# Designing a minibinder for a DUF1919 domain-containing protein from Trichomonas vaginalis

Target sequence: MPNHFDSIICIFGDEEEVDKCRQDFEAAKIKWEGGERLCFCQFIDPLPSVVIYNDGIRNVKENRLLTDEERKIINEYNDYPSMNWGVNFGCAQGHLEKHNKNMAIYSFWTPNAPIARRLFNIFHMKYPKLNIGFEGVDECWPDHHVKFLIKADSPIMTIEEINQKHEEELQRQREEVIRMFNLK

Starting binder sequence: MVIEALKKLKEELEDVDDDLAQSFLEVIDEYIDNGGDDDGDSPDDRIARLLIFVLKDNFGFEEID

A model of the two together, with the target as the first chain:
């Protein structure tokens, strides 16, 4: 069982904007036989339907064999979560903790690491009138603790700027691993 | 302390004529009424700490534990 990085998100602002965001998040819920899964990563940066709804042989939604084109798409997205979401899987046990007129609070966990800052920058691009606060902590490493707030009046980056910043962060992380290895 | 900080925030928020402030107050009241744990790690305890962080910046409150 992987180590849990436990996360809480607080989305807040005007009632109309919060309601729209909550409805959009609910609509992005992954629905499988016997279960539903609320995932912030899928909400903000969605995988194609066939990537989610297949068993390796069939398109589960349409109850038919996968086409060659669908297999190609599935293969193209194999590493997408690790590269773009910062985690190998989406959010686990995601659910709404509380909501009222002006806020919605969600919790979830991810294996070993927080979801990437990239997802919060995309959130701000998509919901520029909402504020989003984040707090996350590693269950085994309390010093591995992340906390920040992106306010509605913060500058909005383009997707190109967001992706460039994300690539720079990935490179910084790779360099830190190399440095630790060389320093023993 | 979390509960003490939230009680101070509650006093400040009660006088704010703003829907957002009142929405935060609702969550704060629930946490205080349920007897939250200053050193706890429950979802509610962590939500409380996140709210203090968010409110300090959003409403300009100075002293938060």

All structures and effects described here are computational predictions of the binding interface, not measurements.

## Design 1: Phe24Leu

What happens when leucine replaces Phe24 in the binder's second helix?

Prediction: The substitution is computed to be unfavorable. Phe24 rests against the target's Phe12 and Met103, whereas leucine reaches only Met103. The binder's Ser23 and Glu26 also lose hydrogen bonds to a target loop, although its Leu50 gains contact with the target's Cys10. The aromatic ring probably spans this hydrophobic patch better, and Phe24 stays.

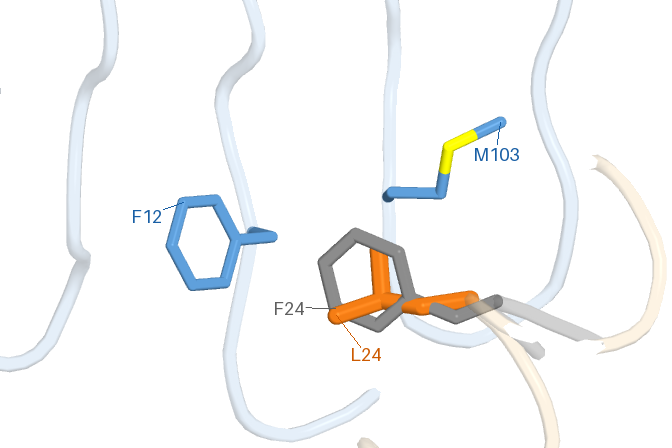
Phe24Leu beside target Phe12 and Met103, with the old side chain in gray, the new one in orange and target residues in blue. The close-ups each come from a single predicted structure, whose polar contacts are dashed; the text counts only contacts that most of the models share.

## Design 2: Leu20Ile

Does the branching of binder residue 20, a helical turn earlier, matter?

Prediction: Isoleucine is predicted to be tolerated, with about the same affinity. It keeps leucine's contact with the target's Phe12 and adds Gly13 and Asn102, but the salt bridge from binder Asp19 to target Lys101 disappears. The gains and the loss may offset each other. The working design keeps Leu20.

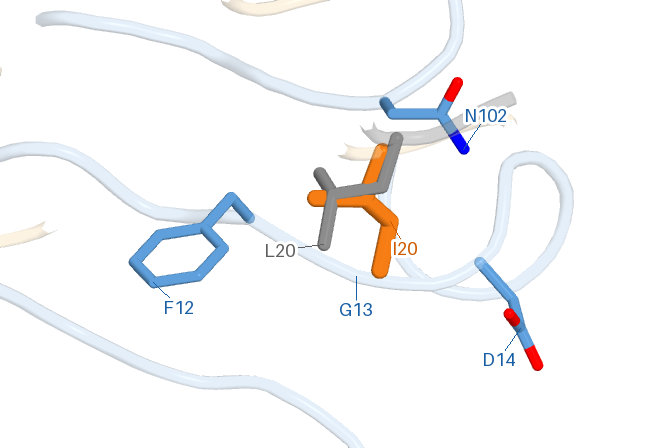
Leu20Ile with target Phe12, Gly13, Asp14 and Asn102.

## Design 3: Phe24Ile

How does isoleucine fare at binder position 24?

Prediction: Predicted affinity decreases. Like leucine, isoleucine touches the target's Met103 but misses Phe12, and the same hydrogen bonds from binder Ser23 and Glu26 are lost. Both aliphatic replacements give the same pattern, which suggests that hydrophobicity is not enough without the ring's reach. Phe24 is retained.

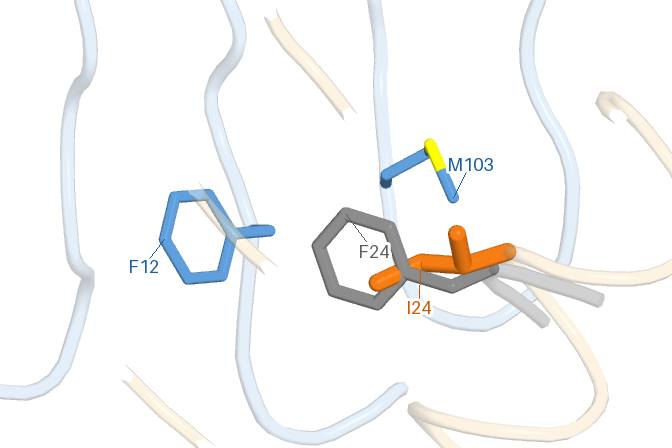
Phe24Ile next to target Phe12 and Met103.

## Design 4: Val54Leu

What does leucine do in place of Val54, in the binder's third helix?

Prediction: This substitution is predicted to be advantageous. Valine touches only the target's Phe12, while the longer leucine also reaches Cys10 and Leu149 on the target's strands. Fuller coverage of this nonpolar surface seems to outweigh the packing lost by binder Val27 and Leu50. Leucine also suits a helix better than valine. Leu54 enters the working design.

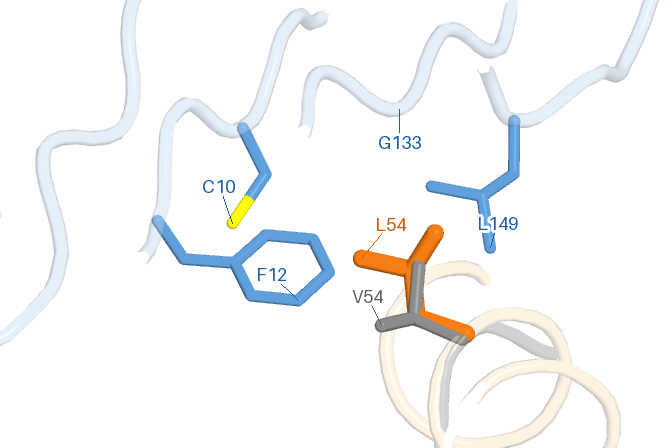
Val54Leu among target Cys10, Phe12, Gly133 and Leu149.

## Design 5: Ser23Pro

What follows from placing proline at position 23 of the binder's second helix?

Prediction: Predicted affinity decreases sharply. Ser23 hydrogen-bonds to both the side chain and the backbone of the target's Asn102. Proline still lies against Asn102 and keeps a backbone hydrogen bond to the target's Asn100, but the bonds to Asn102 vanish, as does binder Asp19's salt bridge. Proline has no hydroxyl and tends to distort helices, and either could contribute. Ser23 stays.

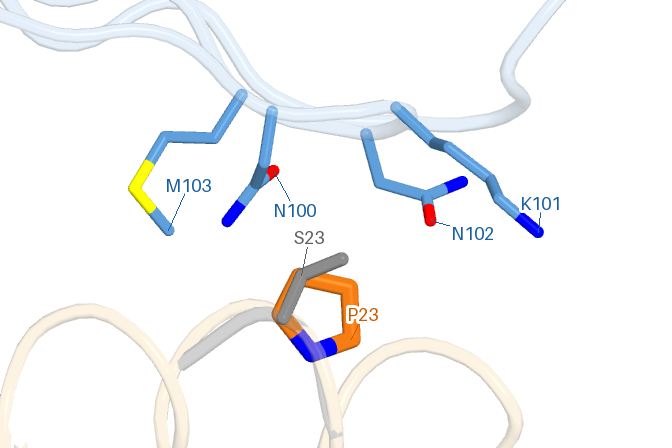
Ser23Pro beside target Asn100, Lys101, Asn102 and Met103.

## Design 6: Leu20Val

What is the effect of shortening binder Leu20 to valine?

Prediction: The computed effect is about neutral. Valine keeps the contact with the target's Phe12 and, like isoleucine, adds Gly13 and Asn102. Binder Val27 also regains the target's Met103. The contacts do not explain why these additions bring no benefit. The working design is unchanged.

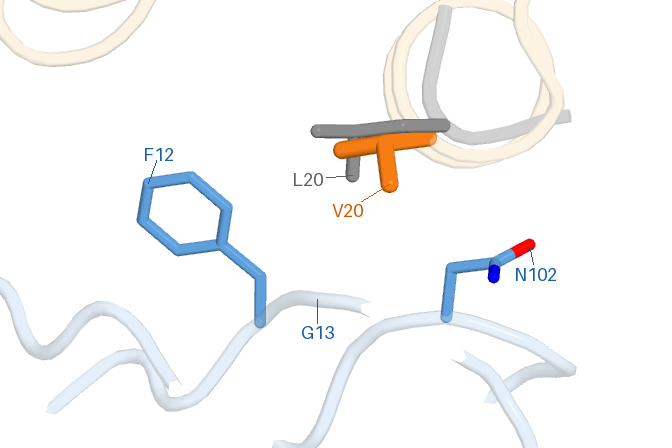
Leu20Val with target Phe12, Gly13 and Asn102.

## Design 7: Leu50Tyr

How does the interface respond to tyrosine at position 50 of the binder's third helix?

Prediction: Tyrosine is predicted to be severely damaging. Leu50 sits against the target's Ile8 and Glu135. Tyrosine keeps both, extends to Cys10, Gly133, Phe134 and Lys147, and hydrogen-bonds to the backbone of Phe134 and Phe148. These contacts alone do not account for the result, though a bulky ring may crowd the site or bury its hydroxyl at a cost. Leu50 remains.

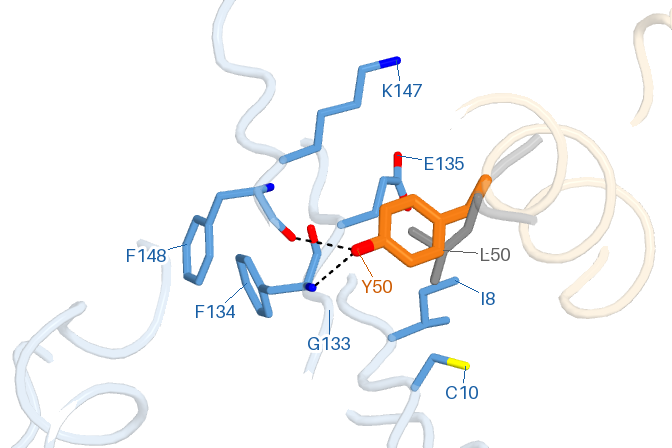
Leu50Tyr among target Ile8, Cys10, Gly133, Phe134, Glu135, Lys147 and Phe148.

## Design 8: Asp44Tyr

What if the binder's Asp44, early in the third helix, becomes tyrosine?

Prediction: The exchange is computed to be highly unfavorable. Aspartate forms a salt bridge with the target's Lys98, whereas the uncharged tyrosine finds no stable partner on the target. Losing that charge pair is the likeliest cause, so the result argues for an acidic side chain here. Asp44 is kept.

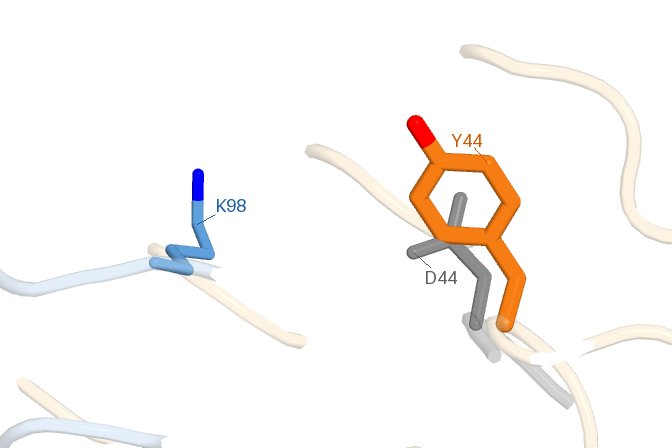
Asp44Tyr near target Lys98.

## Design 9: Asp57Gln

What changes when glutamine replaces Asp57, late in the binder's third helix?

Prediction: The substitution is predicted to be tolerated, leaving affinity essentially level. Both side chains lie against the target's Leu149, and no other contact changes. The negative charge appears dispensable at this position, but the working design keeps Asp57 because glutamine offers no gain.

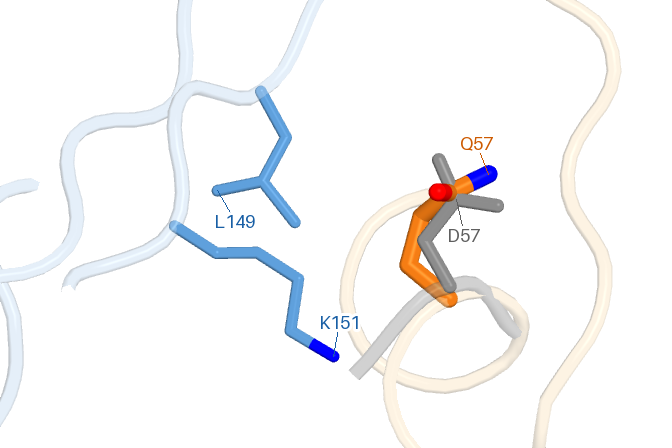
Asp57Gln alongside target Leu149 and Lys151.

## Design 10: Phe53Glu

How does glutamate compare with phenylalanine at binder position 53?

Prediction: Predicted affinity decreases steeply. The Phe53 ring, in the third helix, lies over the target's Lys147 and Phe148. Glutamate only grazes Lys147 and forms no salt bridge with it. A nearby lysine does not guarantee a charge pair, and this strand seems to favor a broad nonpolar partner. Phe53 stays.

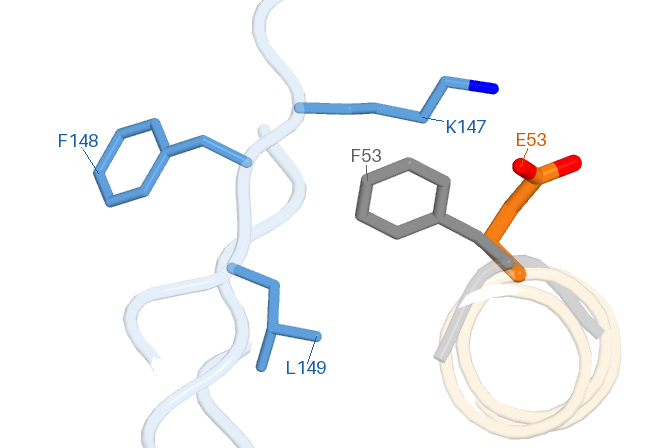
Phe53Glu beside target Lys147, Phe148 and Leu149.

## Design 11: Leu54Trp

What does tryptophan do at binder position 54?

Prediction: It is predicted to be strongly damaging. Tryptophan keeps leucine's contacts with the target's Cys10 and Leu149, but trades Phe12 for Gly133 and Phe134. The binder's neighboring Phe53 also loses the target's Phe148. The large indole probably fits poorly and disturbs that neighbor, so the benefit of lengthening valine does not extend to this size. Leu54 is retained.

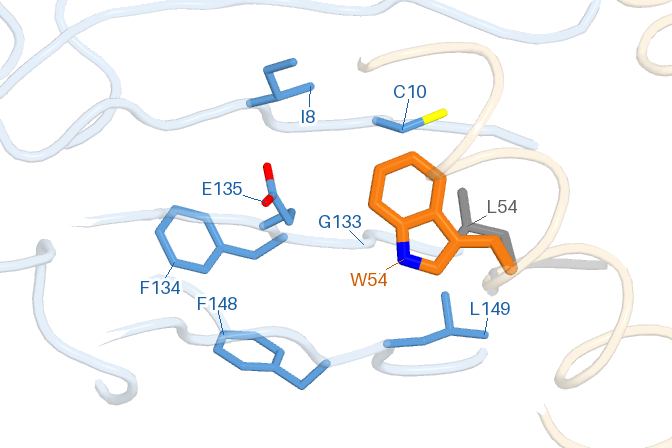
Leu54Trp among target Cys10, Gly133, Phe134, Phe148 and Leu149.

## Design 12: Arg46Glu

What is the effect of reversing the charge at position 46 in the binder's third helix?

Prediction: The reversal is computed to be very unfavorable. Arginine forms a salt bridge with the target's Glu135, hydrogen-bonds to the backbone of Asp6, and rests on Asp6 and Ile8. Glutamate keeps only the Ile8 packing and puts its negative charge close to Asp6. Repulsion likely replaces attraction in this acidic patch. Arg46 remains.

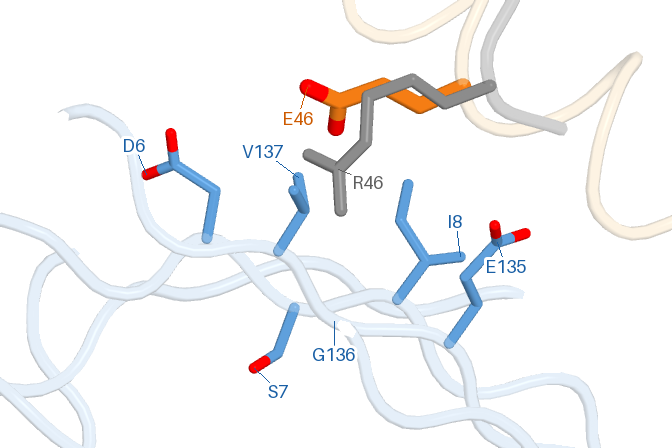
Arg46Glu near target Asp6, Ile8 and Glu135.

## Design 13: Leu54Lys

How does lysine behave at binder position 54?

Prediction: Predicted affinity decreases by a wide margin. Lysine touches the target's Phe12, Gly133 and Leu149, but gives up Cys10 and brings an unpaired charge into a nonpolar site, which is probably costly. Binder Arg46 also loses its salt bridge to target Glu135, and binder Ser23 its bond to the target's Asn102 backbone. The working design keeps Leu54.

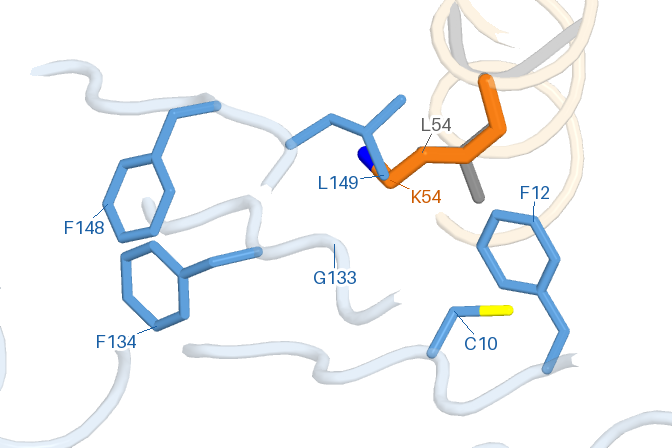
Leu54Lys with target Cys10, Phe12, Gly133 and Leu149.

## Design 14: Asn58Tyr

What happens when Asn58, a turn further along the binder's third helix, becomes tyrosine?

Prediction: Predicted affinity increases. Asparagine only brushes the target's Phe12, Asn131, Leu149 and Lys151, whereas tyrosine packs against them all, apparently filling space that was left open. Binder Leu50 gains contact with the target's Gly133 and a backbone hydrogen bond to Glu135. The gain comes even though binder Arg46 loses its Glu135 salt bridge and its bond to the target's Asp6 backbone. Tyr58 joins Leu54 in the working design.

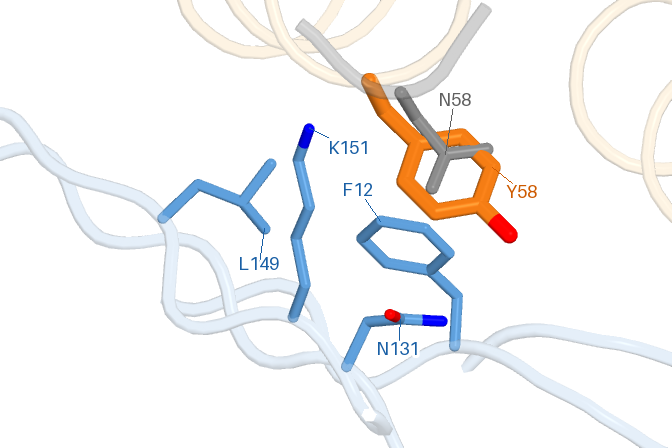
Asn58Tyr among target Phe12, Asn131, Leu149 and Lys151.

## Design 15: Pro43Leu

How does leucine compare with Pro43 at the start of the binder's third helix?

Prediction: Leucine is predicted to be damaging. Proline touches the target's Glu97, and leucine adds Ile8 and Ser107, while binder Arg46 recovers its lost bonds. However, the binder's Ile47, Ser23 and Asp19 lose interactions with the target's Glu97, Asn100 and Lys101, respectively. Proline suits the first turn of a helix and may help hold these contacts in place. Pro43 stays.

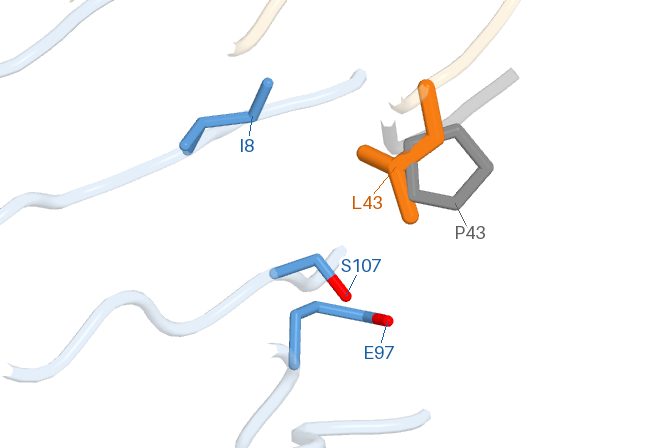
Pro43Leu beside target Ile8, Glu97 and Ser107.

## Design 16: Leu20Val

What does valine at binder position 20 do now that Tyr58 is present?

Prediction: In this setting, the substitution is computed to be unfavorable. Valine again keeps the target's Phe12 and adds Gly13 and Asn102. This time binder Asp19 stops packing against target Lys101, and binder Leu50 loses the interactions that arrived with Tyr58, although binder Arg46 regains a hydrogen bond. Those losses may explain why a previously neutral substitution now carries a cost. Leu20 is kept.

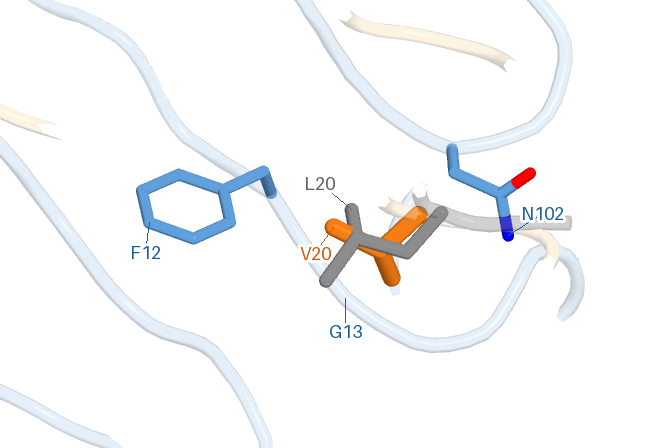
Leu20Val near target Phe12, Gly13 and Asn102.

## The resulting binder

The best overall is Design 14, which carries Val54Leu and Asn58Tyr. Its predicted affinity is far higher than that of the starting binder, and its interface is modelled with confidence.

Final binder sequence: MVIEALKKLKEELEDVDDDLAQSFLEVIDEYIDNGGDDDGDSPDDRIARLLIFLLKDYFGFEEID

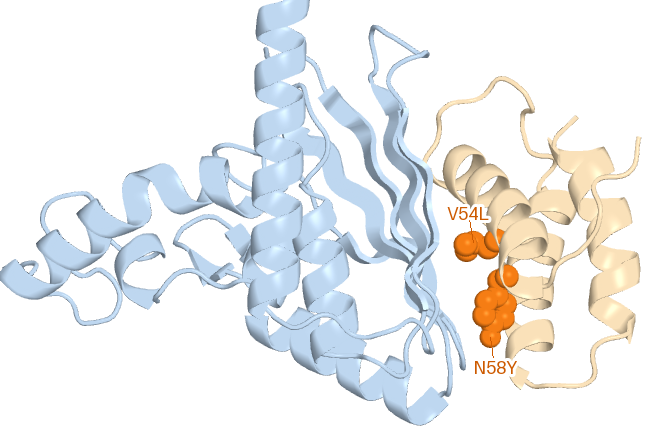
The final complex, with the target in pale blue, the binder in pale orange and the side chains of Val54Leu and Asn58Tyr as orange spheres.

## What this target wants from a binder

The predictions favor well-fitted hydrophobic coverage of the target's strands, especially around Phe12 and Leu149. On the binder, that means aromatic rings at positions 24, 53 and 58, and leucine at 50 and 54. Size matters in both directions: at 54, valine appears too short and tryptophan too large. Ile47 also packs on the target's Ile8 and Ile105, though its contribution is untested.

Around this core, the predictions favor complementary polar groups. Binder Asp44 pairs with the target's Lys98, and binder Arg46 faces the acidic Asp6 and Glu135, forming its salt bridge with Asp6 in the final model. Binder Ser23 hydrogen-bonds to the target's Asn100 and Asn102, and proline is preferred to leucine at 43. Position 57 accepts glutamine, while position 20 tolerates other branched residues in some settings without benefiting from them.

The substitutions to avoid, by these predictions, are smaller aliphatic residues at 24, proline at 23, tyrosine at 44 or 50, an acid at 46 or 53, and lysine or tryptophan at 54. Extra contacts alone do not ensure higher predicted affinity, so each substitution needs judging by its effect on the whole interface of the working design.